# Interface edits in a minibinder against a Clostridium phosphatidylinositol kinase

The target was a Clostridium phosphatidylinositol kinase, possibly a single domain of it.

Target sequence: MTNNHIEDKEHTHKNEPHIHGGKYIGEKKDGKAHGEGTYLYKDGSKYVGQWKDDKMHGQGVHTWACGEKYIGQWENDDKHGYGIYTWPDGESYVGQWKNGIKYGDGIYTFSNGEKYIGEWKDDKIHGEGIYICEDGEKYIGTWEDDEAVSYKKI

Starting binder: MSKQEKLFEKIKKVFKEKDPELVKLLEELEKNPKDKELIEKAGEKGFKYLKDPSASEKVKKMAEFLLIAIQGPEVMDFVFEQFGLDPEDEQ

Here is the predicted structure of the unmutated complex.
Amino acid sequence: MTNNHIEDKEHTHKNEPHIHGGKYIGEKKDGKAHGEGTYLYKDGSKYVGQWKDDKMHGQGVHTWACGEKYIGQWENDDKHGYGIYTWPDGESYVGQWKNGIKYGDGIYTFSNGEKYIGEWKDDKIHGEGIYICEDGEKYIGTWEDDEAVSYKKI
Amino acid sequence: MSKQEKLFEKIKKVFKEKDPELVKLLEELEKNPKDKELIEKAGEKGFKYLKDPSASEKVKKMAEFLLIAIQGPEVMDFVFEQFGLDPEDEQ
Repeated sequence: MTNNHIEDKEHTHKNEPHIHGGKYIGEKKDGKAHGEGTYLYKDGSKYVGQWKDDKMHGQGVHTWACGEKYIGQWENDDKHGYGIYTWPDGESYVGQWKNGIKYGDGIYTFSNGEKYIGEWKDDKIHGEGIYICEDGEKYIGTWEDDEAVSYKKI
Repeated sequence: MSKQEKLFEKIKKVFKEKDPELVKLLEELEKNPKDKELIEKAGEKGFKYLKDPSASEKVKKMAEFLLIAIQGPEVMDFVFEQFGLDPEDEQ
């Protein structure tokens, strides 16, 4: 680790409302998506999974037209609980989500194979964790807002 | 056997004596794969091992597989395709 700032991807796609221009194929209750179903967005994005009252809910896979994907739990159209997010360049996050935001414990894998394993807050590395460098060296420490505060080699 | 169950079997072999409680959680998850409390408990154990500097690399790798496997059987085909995992691979 040659500097204190970590270059994780801070932005993930926000889910768009199912109001305009897409197509729902699946189970319904009282005219609303409810149960298993697929929603095809106009831009080529897609959701396959569970629904509750026109909202993504339970387990599902969302693929965005840009190639980003989320696999995991949903609540009220937001990524929630345990889930996996992948970027087309090979980066990934495996961990906890709340209201569409990375939080709690997670593993972030960078495109060069480096990893951060630890705590997250507001889509940023924040709290205690372990950083694994490209050469395999490991550092345990504390981060705030993607910046290393203190760490030592282990 | 499903892809999730195959992955759980690999994980259970590693944790059979080290963490019998985790093995029991995985057996319960096979029966109730959408149970939020079981998923949360299994995830907490996975991160406990991943954050433990003294845990072996094999234990840490199985803990990573655990975090993937708890996503449920319906999404395992997609997860395996995305991460290139093959439960049939020999050690």

All structures and binding effects described here were computed and would need experiments to confirm them.

## 1. F47A, Q71K and Q82K

Binder Phe47, in helix 3, lay against target Tyr82, Gly95, Asp105, Gly106, Ile107 and Ile117. Binder Gln71 hydrogen-bonded to the target's Gln59 backbone, and binder Gln82 to its Lys69. With these edits, the predicted hold on the target loosened sharply. No reliable pose emerged. Alanine probably left the ring's space empty, although either lysine could have contributed.

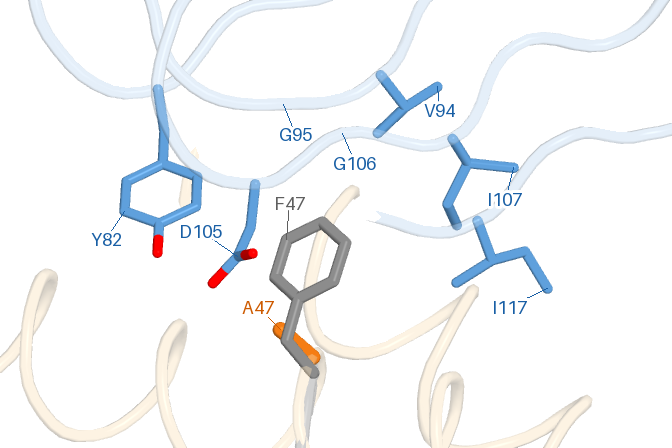
F47A, overlaid on the earlier pose near target Tyr82, Ile107 and Ile117, with the old side chain gray, the new one orange and target residues blue. Dashes in these pictures mark polar contacts in a single prediction; the description keeps to bonds found in a majority of the models.

## 2. Q71W and F83H

Binder Gln71, in helix 4, also touched target Ile84, while Phe83, in helix 5, met target Ile84 and Ser92. This mutant was predicted to bind far worse. Its placement was uncertain, but a bulky indole and a polar imidazole may both have been poor neighbors for Ile84.

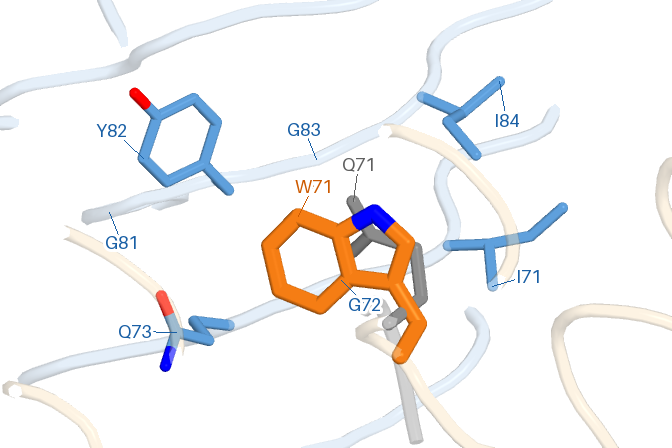
Q71W beside target Ile71, Tyr82 and Ile84.

## 3. K36E and F78H

Binder Lys36, in helix 3, grazed target His80, and Phe78, in helix 5, rested on target Val61, Lys69 and Ile71. The edits likely favored complex formation, and the mutant became the running best. His78 stayed against Val61 and Ile71, and binder Val75 reached target Gln59. A smaller, more polar ring may have suited this spot, but the contacts did not explain the gain, especially as Glu36 sat near the like-charged target Glu75.

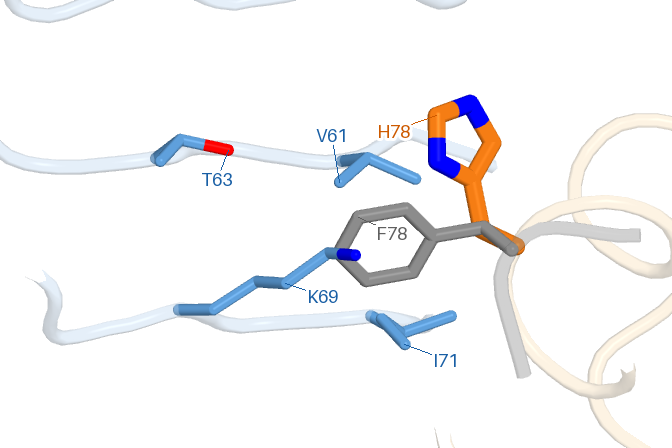
F78H with target Val61, Lys69 and Ile71.

## 4. E36D and Q82E

Binder Glu36 lay near target Glu75, and Gln82, in helix 5, touched target Ile71 and Thr86. The modelled hold was essentially unchanged, so neither edit was kept. Asp36 hydrogen-bonded to target Gln73, while Glu82 formed a salt bridge with target Lys69 and a hydrogen bond with Thr86. The cost of stripping water from the carboxylates may have offset these bonds.

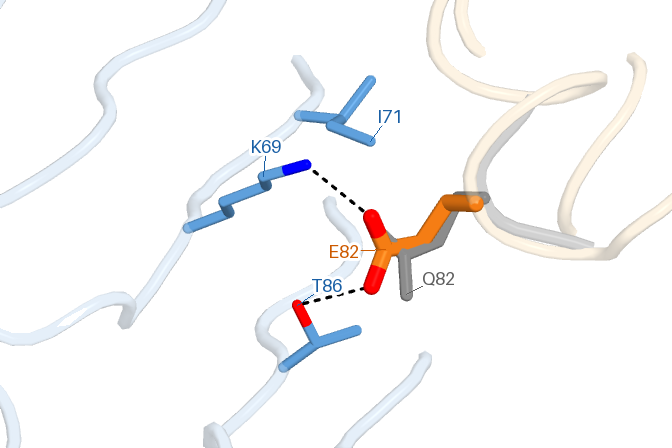
Q82E with target Lys69, Ile71 and Thr86.

## 5. E44L and F47L

In the binder's helix 3, Glu44 brushed target Tyr82, and Phe47 spanned the patch from Tyr82 to Ile117. The mutant probably bound far worse, according to the prediction, and no dependable complex was obtained. Leucine is hydrophobic but lacks a flat face to lay over target Gly106, a plausible cause that could not be separated from E44L.

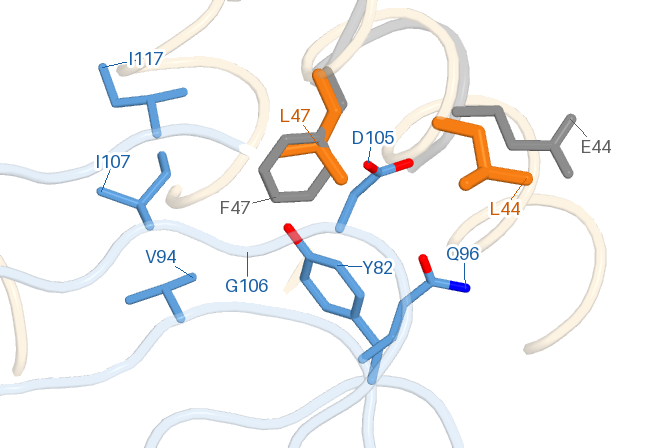
F47L and E44L near target Tyr82, Gly106 and Ile107.

## 6. E36L, I39T and P53I

Binder Glu36 neighbored target Glu75, Ile39 in helix 3 contacted target Gln73 and Tyr82, and loop residue Pro53 touched target Ile154. These edits likely disfavored complex formation. Leu36 met Gln73 and Ile53 retained Ile154, but Thr39 held only Tyr82, and binder Val75 left target Gln59. The smaller, polar threonine may have covered the tyrosine less well.

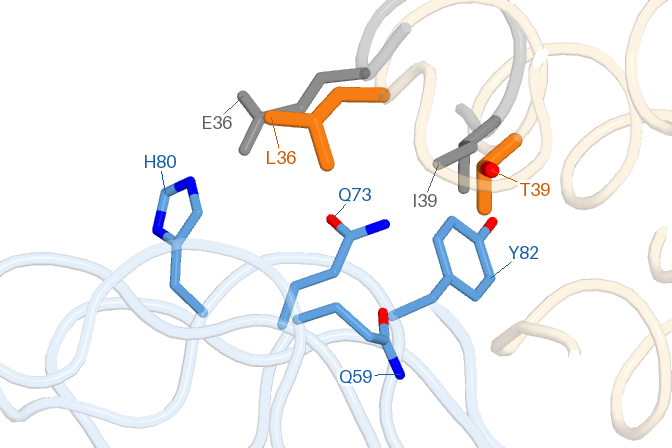
I39T and E36L with target Gln73, His80 and Tyr82.

## 7. E44D, F47L and E57V

Binder Glu44 and Phe47 both bordered target Tyr82, and Glu57, in helix 4, formed a salt bridge with target Lys138. With these edits, the computed hold weakened greatly and the pose became unreliable. Valine could not maintain the bridge, but the recurrence of F47L with different partners cast suspicion on the loss of the ring.

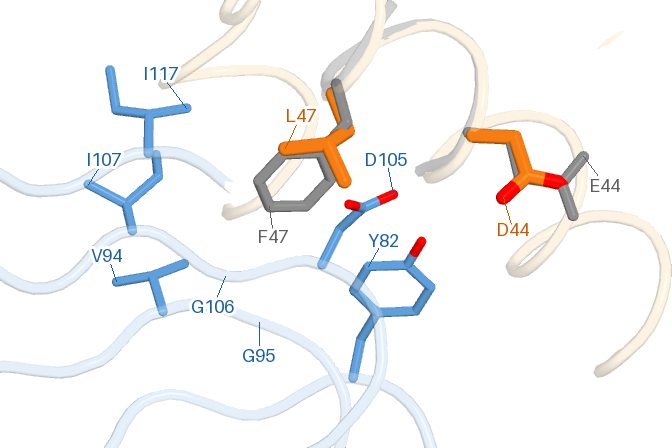
F47L and E44D, overlaid on the earlier pose, near target Tyr82, Asp105 and Ile107.

## 8. E40F, E74N and H78P

Binder Glu40 made slight contact with target Tyr82, Glu74 lay near target Glu36, and His78 rested on target Val61 and Ile71. The mutant was expected to bind far worse, and could not be placed with confidence. Proline lacks a backbone amide hydrogen and may have distorted helix 5, though the other edits remained possible causes.

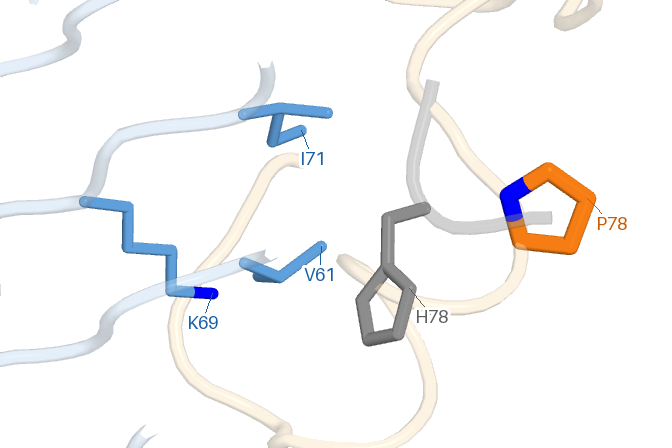
H78P near target Val61, Lys69 and Ile71.

## 9. F47W and F83L

Binder Phe47 occupied the patch around target Gly106 and Ile107, and Phe83 leaned on target Ile84. The pair was predicted to disfavor complex formation strongly, leaving no trustworthy pose. Tryptophan may have been too large despite being aromatic, or leucine may have covered Ile84 poorly.

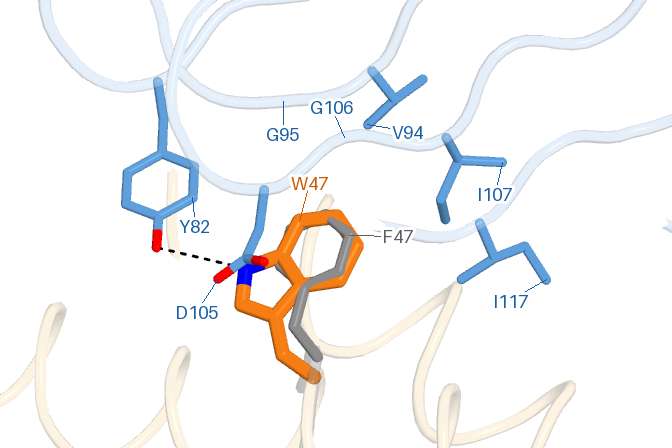
F47W among target Tyr82, Gly106, Ile107 and Ile117.

## 10. F47M and H78K

The binder's Phe47 reached target Tyr82, Asp105, Gly106, Ile107 and Ile117, and its His78 reached target Val61 and Ile71. With both rings replaced, the predicted hold loosened markedly. Met47 retained only Asp105 and Gly106, and Lys78 only Val61. The flexible chains apparently covered too little surface, and new hydrogen bonds from binder Gln82 to target Lys69 and Thr86 did not compensate.

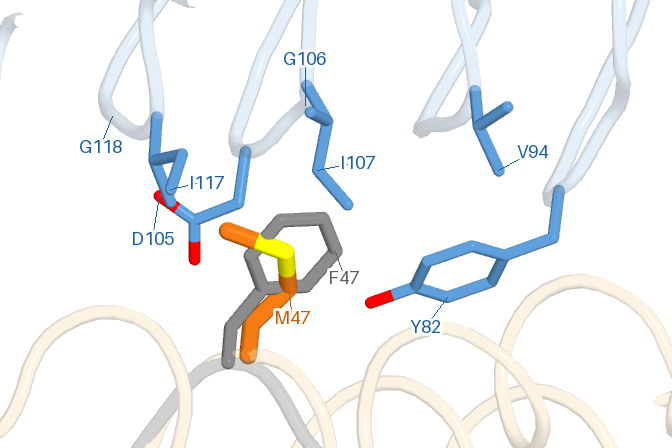
F47M with target Tyr82, Asp105, Gly106 and Ile107.

## 11. E36S, I39L and E44L

Along the binder's helix 3, Glu36 faced target Glu75, Ile39 touched target Gln73 and Tyr82, and Glu44 skirted the same tyrosine. Modelled binding was far worse, with no credible pose to explain it. Altered branching at position 39 or the loss of either carboxylate could have mattered.

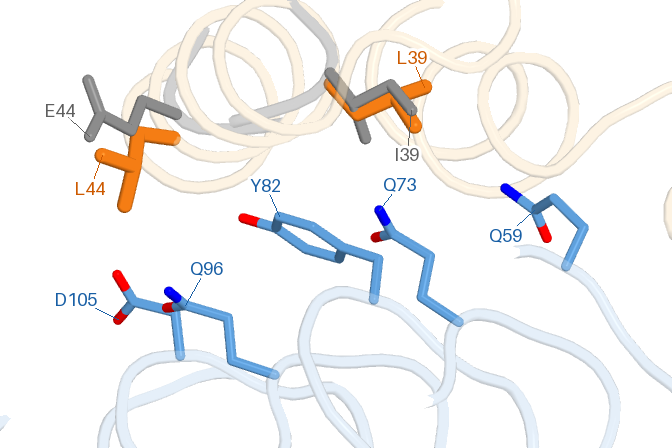
I39L and E44L near target Gln73, Tyr82 and Gln96.

## 12. V79M and Q82R

In the binder's helix 5, Val79 lightly touched target Ile71 and Ile84, and Gln82 contacted target Ile71 and Thr86. The edits likely disfavored complex formation by a wide margin. Met79 packed against both isoleucines, and Arg82 hydrogen-bonded to the backbone of target Trp87 and Glu91. However, binder Phe47 lost target Ile117 and binder Ile70 lost target Tyr82, suggesting that the longer side chains shifted the binder.

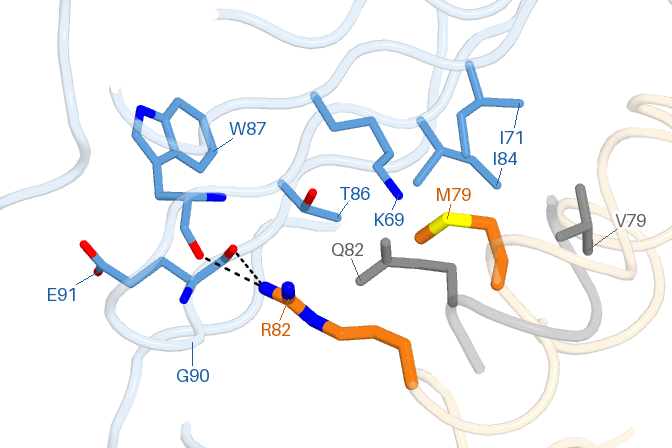
Q82R and V79M with target Ile71, Ile84, Trp87 and Glu91.

## 13. K24E, K58E and V75L

Binder Lys24 and Lys58, in helices 2 and 4, made no lasting target contact, whereas Val75, in helix 5, lay on target Gln59, Gly60, Val61 and Ile71. With these edits, the predicted hold tightened, and the mutant became the running best. Leu75 exchanged Val61 for Gly72, while binder Gln71 lost its hydrogen bond to the target's Gln59 backbone. Leucine may have better filled the space over the glycines. Neither new glutamate steadily touched the target, but an effect of their charge could not be excluded.

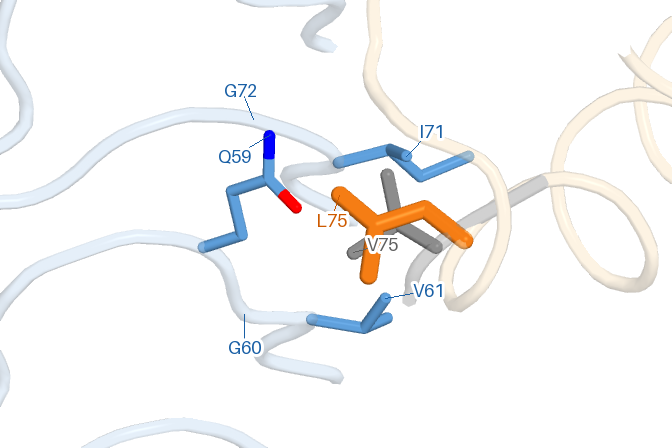
V75L with target Gln59, Gly60, Ile71 and Gly72.

## 14. L75N and F83V

Binder Leu75 covered target Gln59, Gly60, Ile71 and Gly72, and Phe83 rested on target Ile84. The mutant was predicted to bind far worse. Asn75 kept only Ile71, Val83 scarcely reached Ile84, and binder Ile68 lost Ile84 as well. Reduced hydrophobic cover was the likely cause.

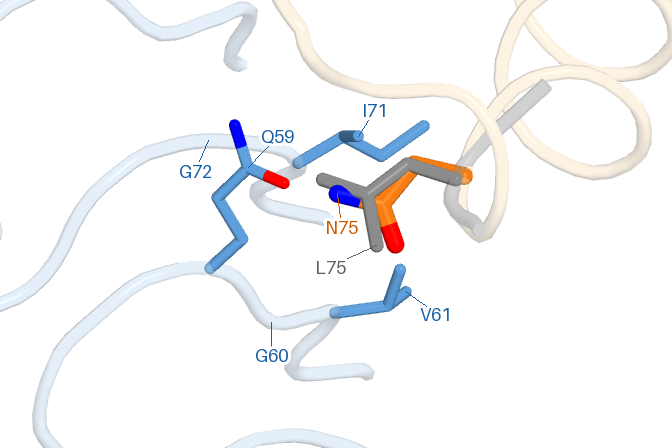
L75N with target Gly60, Ile71 and Gly72.

## 15. E36K, G43A and E74K

Binder Glu36 and Glu74 lay near target Glu75 and Glu36, respectively, and binder Gly43, in helix 3, grazed target Tyr82. The edits were computed to disfavor complex formation heavily. Both lysines formed salt bridges with those glutamates, and Ala43 pressed on Tyr82. Yet binder Glu44 lost its hydrogen bond to the Tyr82 backbone, and binder Ile39 and Phe47 lost target Gln73 and Ile117, respectively. The added methyl may have displaced helix 3.

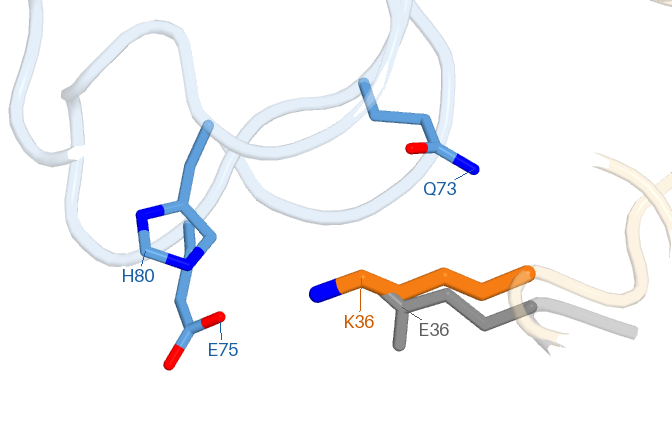
E36K with target Gln73, Glu75 and His80.

## 16. G43Y and Q82L

Binder Gly43 sat just off target Tyr82, and binder Gln82 touched target Thr86. With these edits, the expected hold slackened greatly. Tyr43 met Tyr82 and Leu82 met target Ile71 and Thr86, but binder Lys34 and Ile39 lost target Gln50 and Gln73, respectively. As with alanine, a side chain at position 43 may have wedged helix 3 away.

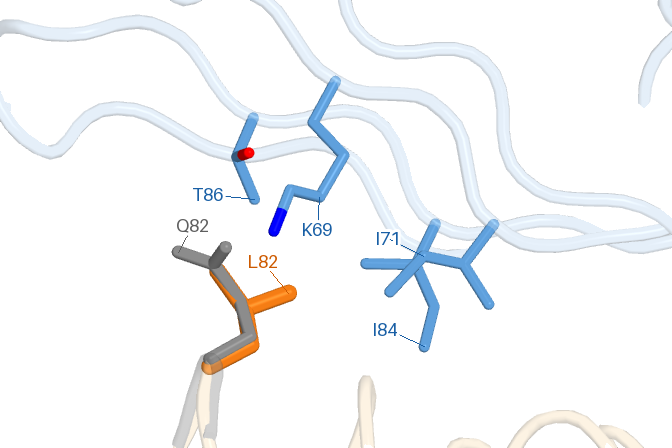
Q82L with target Lys69, Ile71 and Thr86.

## The best design and what the target favors

The best design was mutant 13, carrying K24E, K36E, K58E, V75L and F78H. It was predicted to bind far better than the starting binder, with a confidently modelled interface.

Final binder: MSKQEKLFEKIKKVFKEKDPELVELLEELEKNPKDEELIEKAGEKGFKYLKDPSASEEVKKMAEFLLIAIQGPELMDHVFEQFGLDPEDEQ

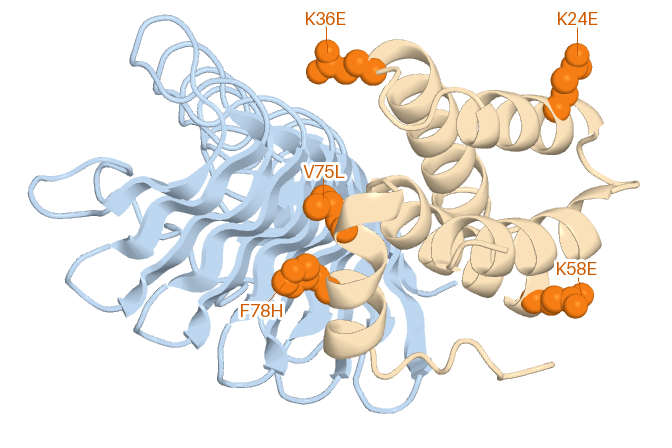
The final complex, with the target pale blue, the binder pale orange and side chains that differ from the start as orange spheres.

The predictions favored close hydrophobic cover of the target's glycine-rich strands, although no edit was tested alone. Binder position 47 appeared to need phenylalanine, between target Tyr82, Gly106, Ile107 and Ile117, since every mutant replacing it fared far worse. Around target Tyr82, the favored binder residues were isoleucine at 39, glycine at 43 and glutamate at 44. Helix 5 did best with leucine at 75 over target Gly60 and Gly72, histidine at 78 against target Val61 and Ile71, and phenylalanine at 83 on target Ile84.

Binder Lys51, Glu57 and Glu64 retained salt bridges with target Asp105, Lys138 and Lys115, respectively, but mutants that added bridges brought no predicted gain. The predictions argued for preserving this packing and avoiding any side chain at binder position 43, proline in helix 5, long side chains at 79 and 82 together, and small polar residues at 39 or 75.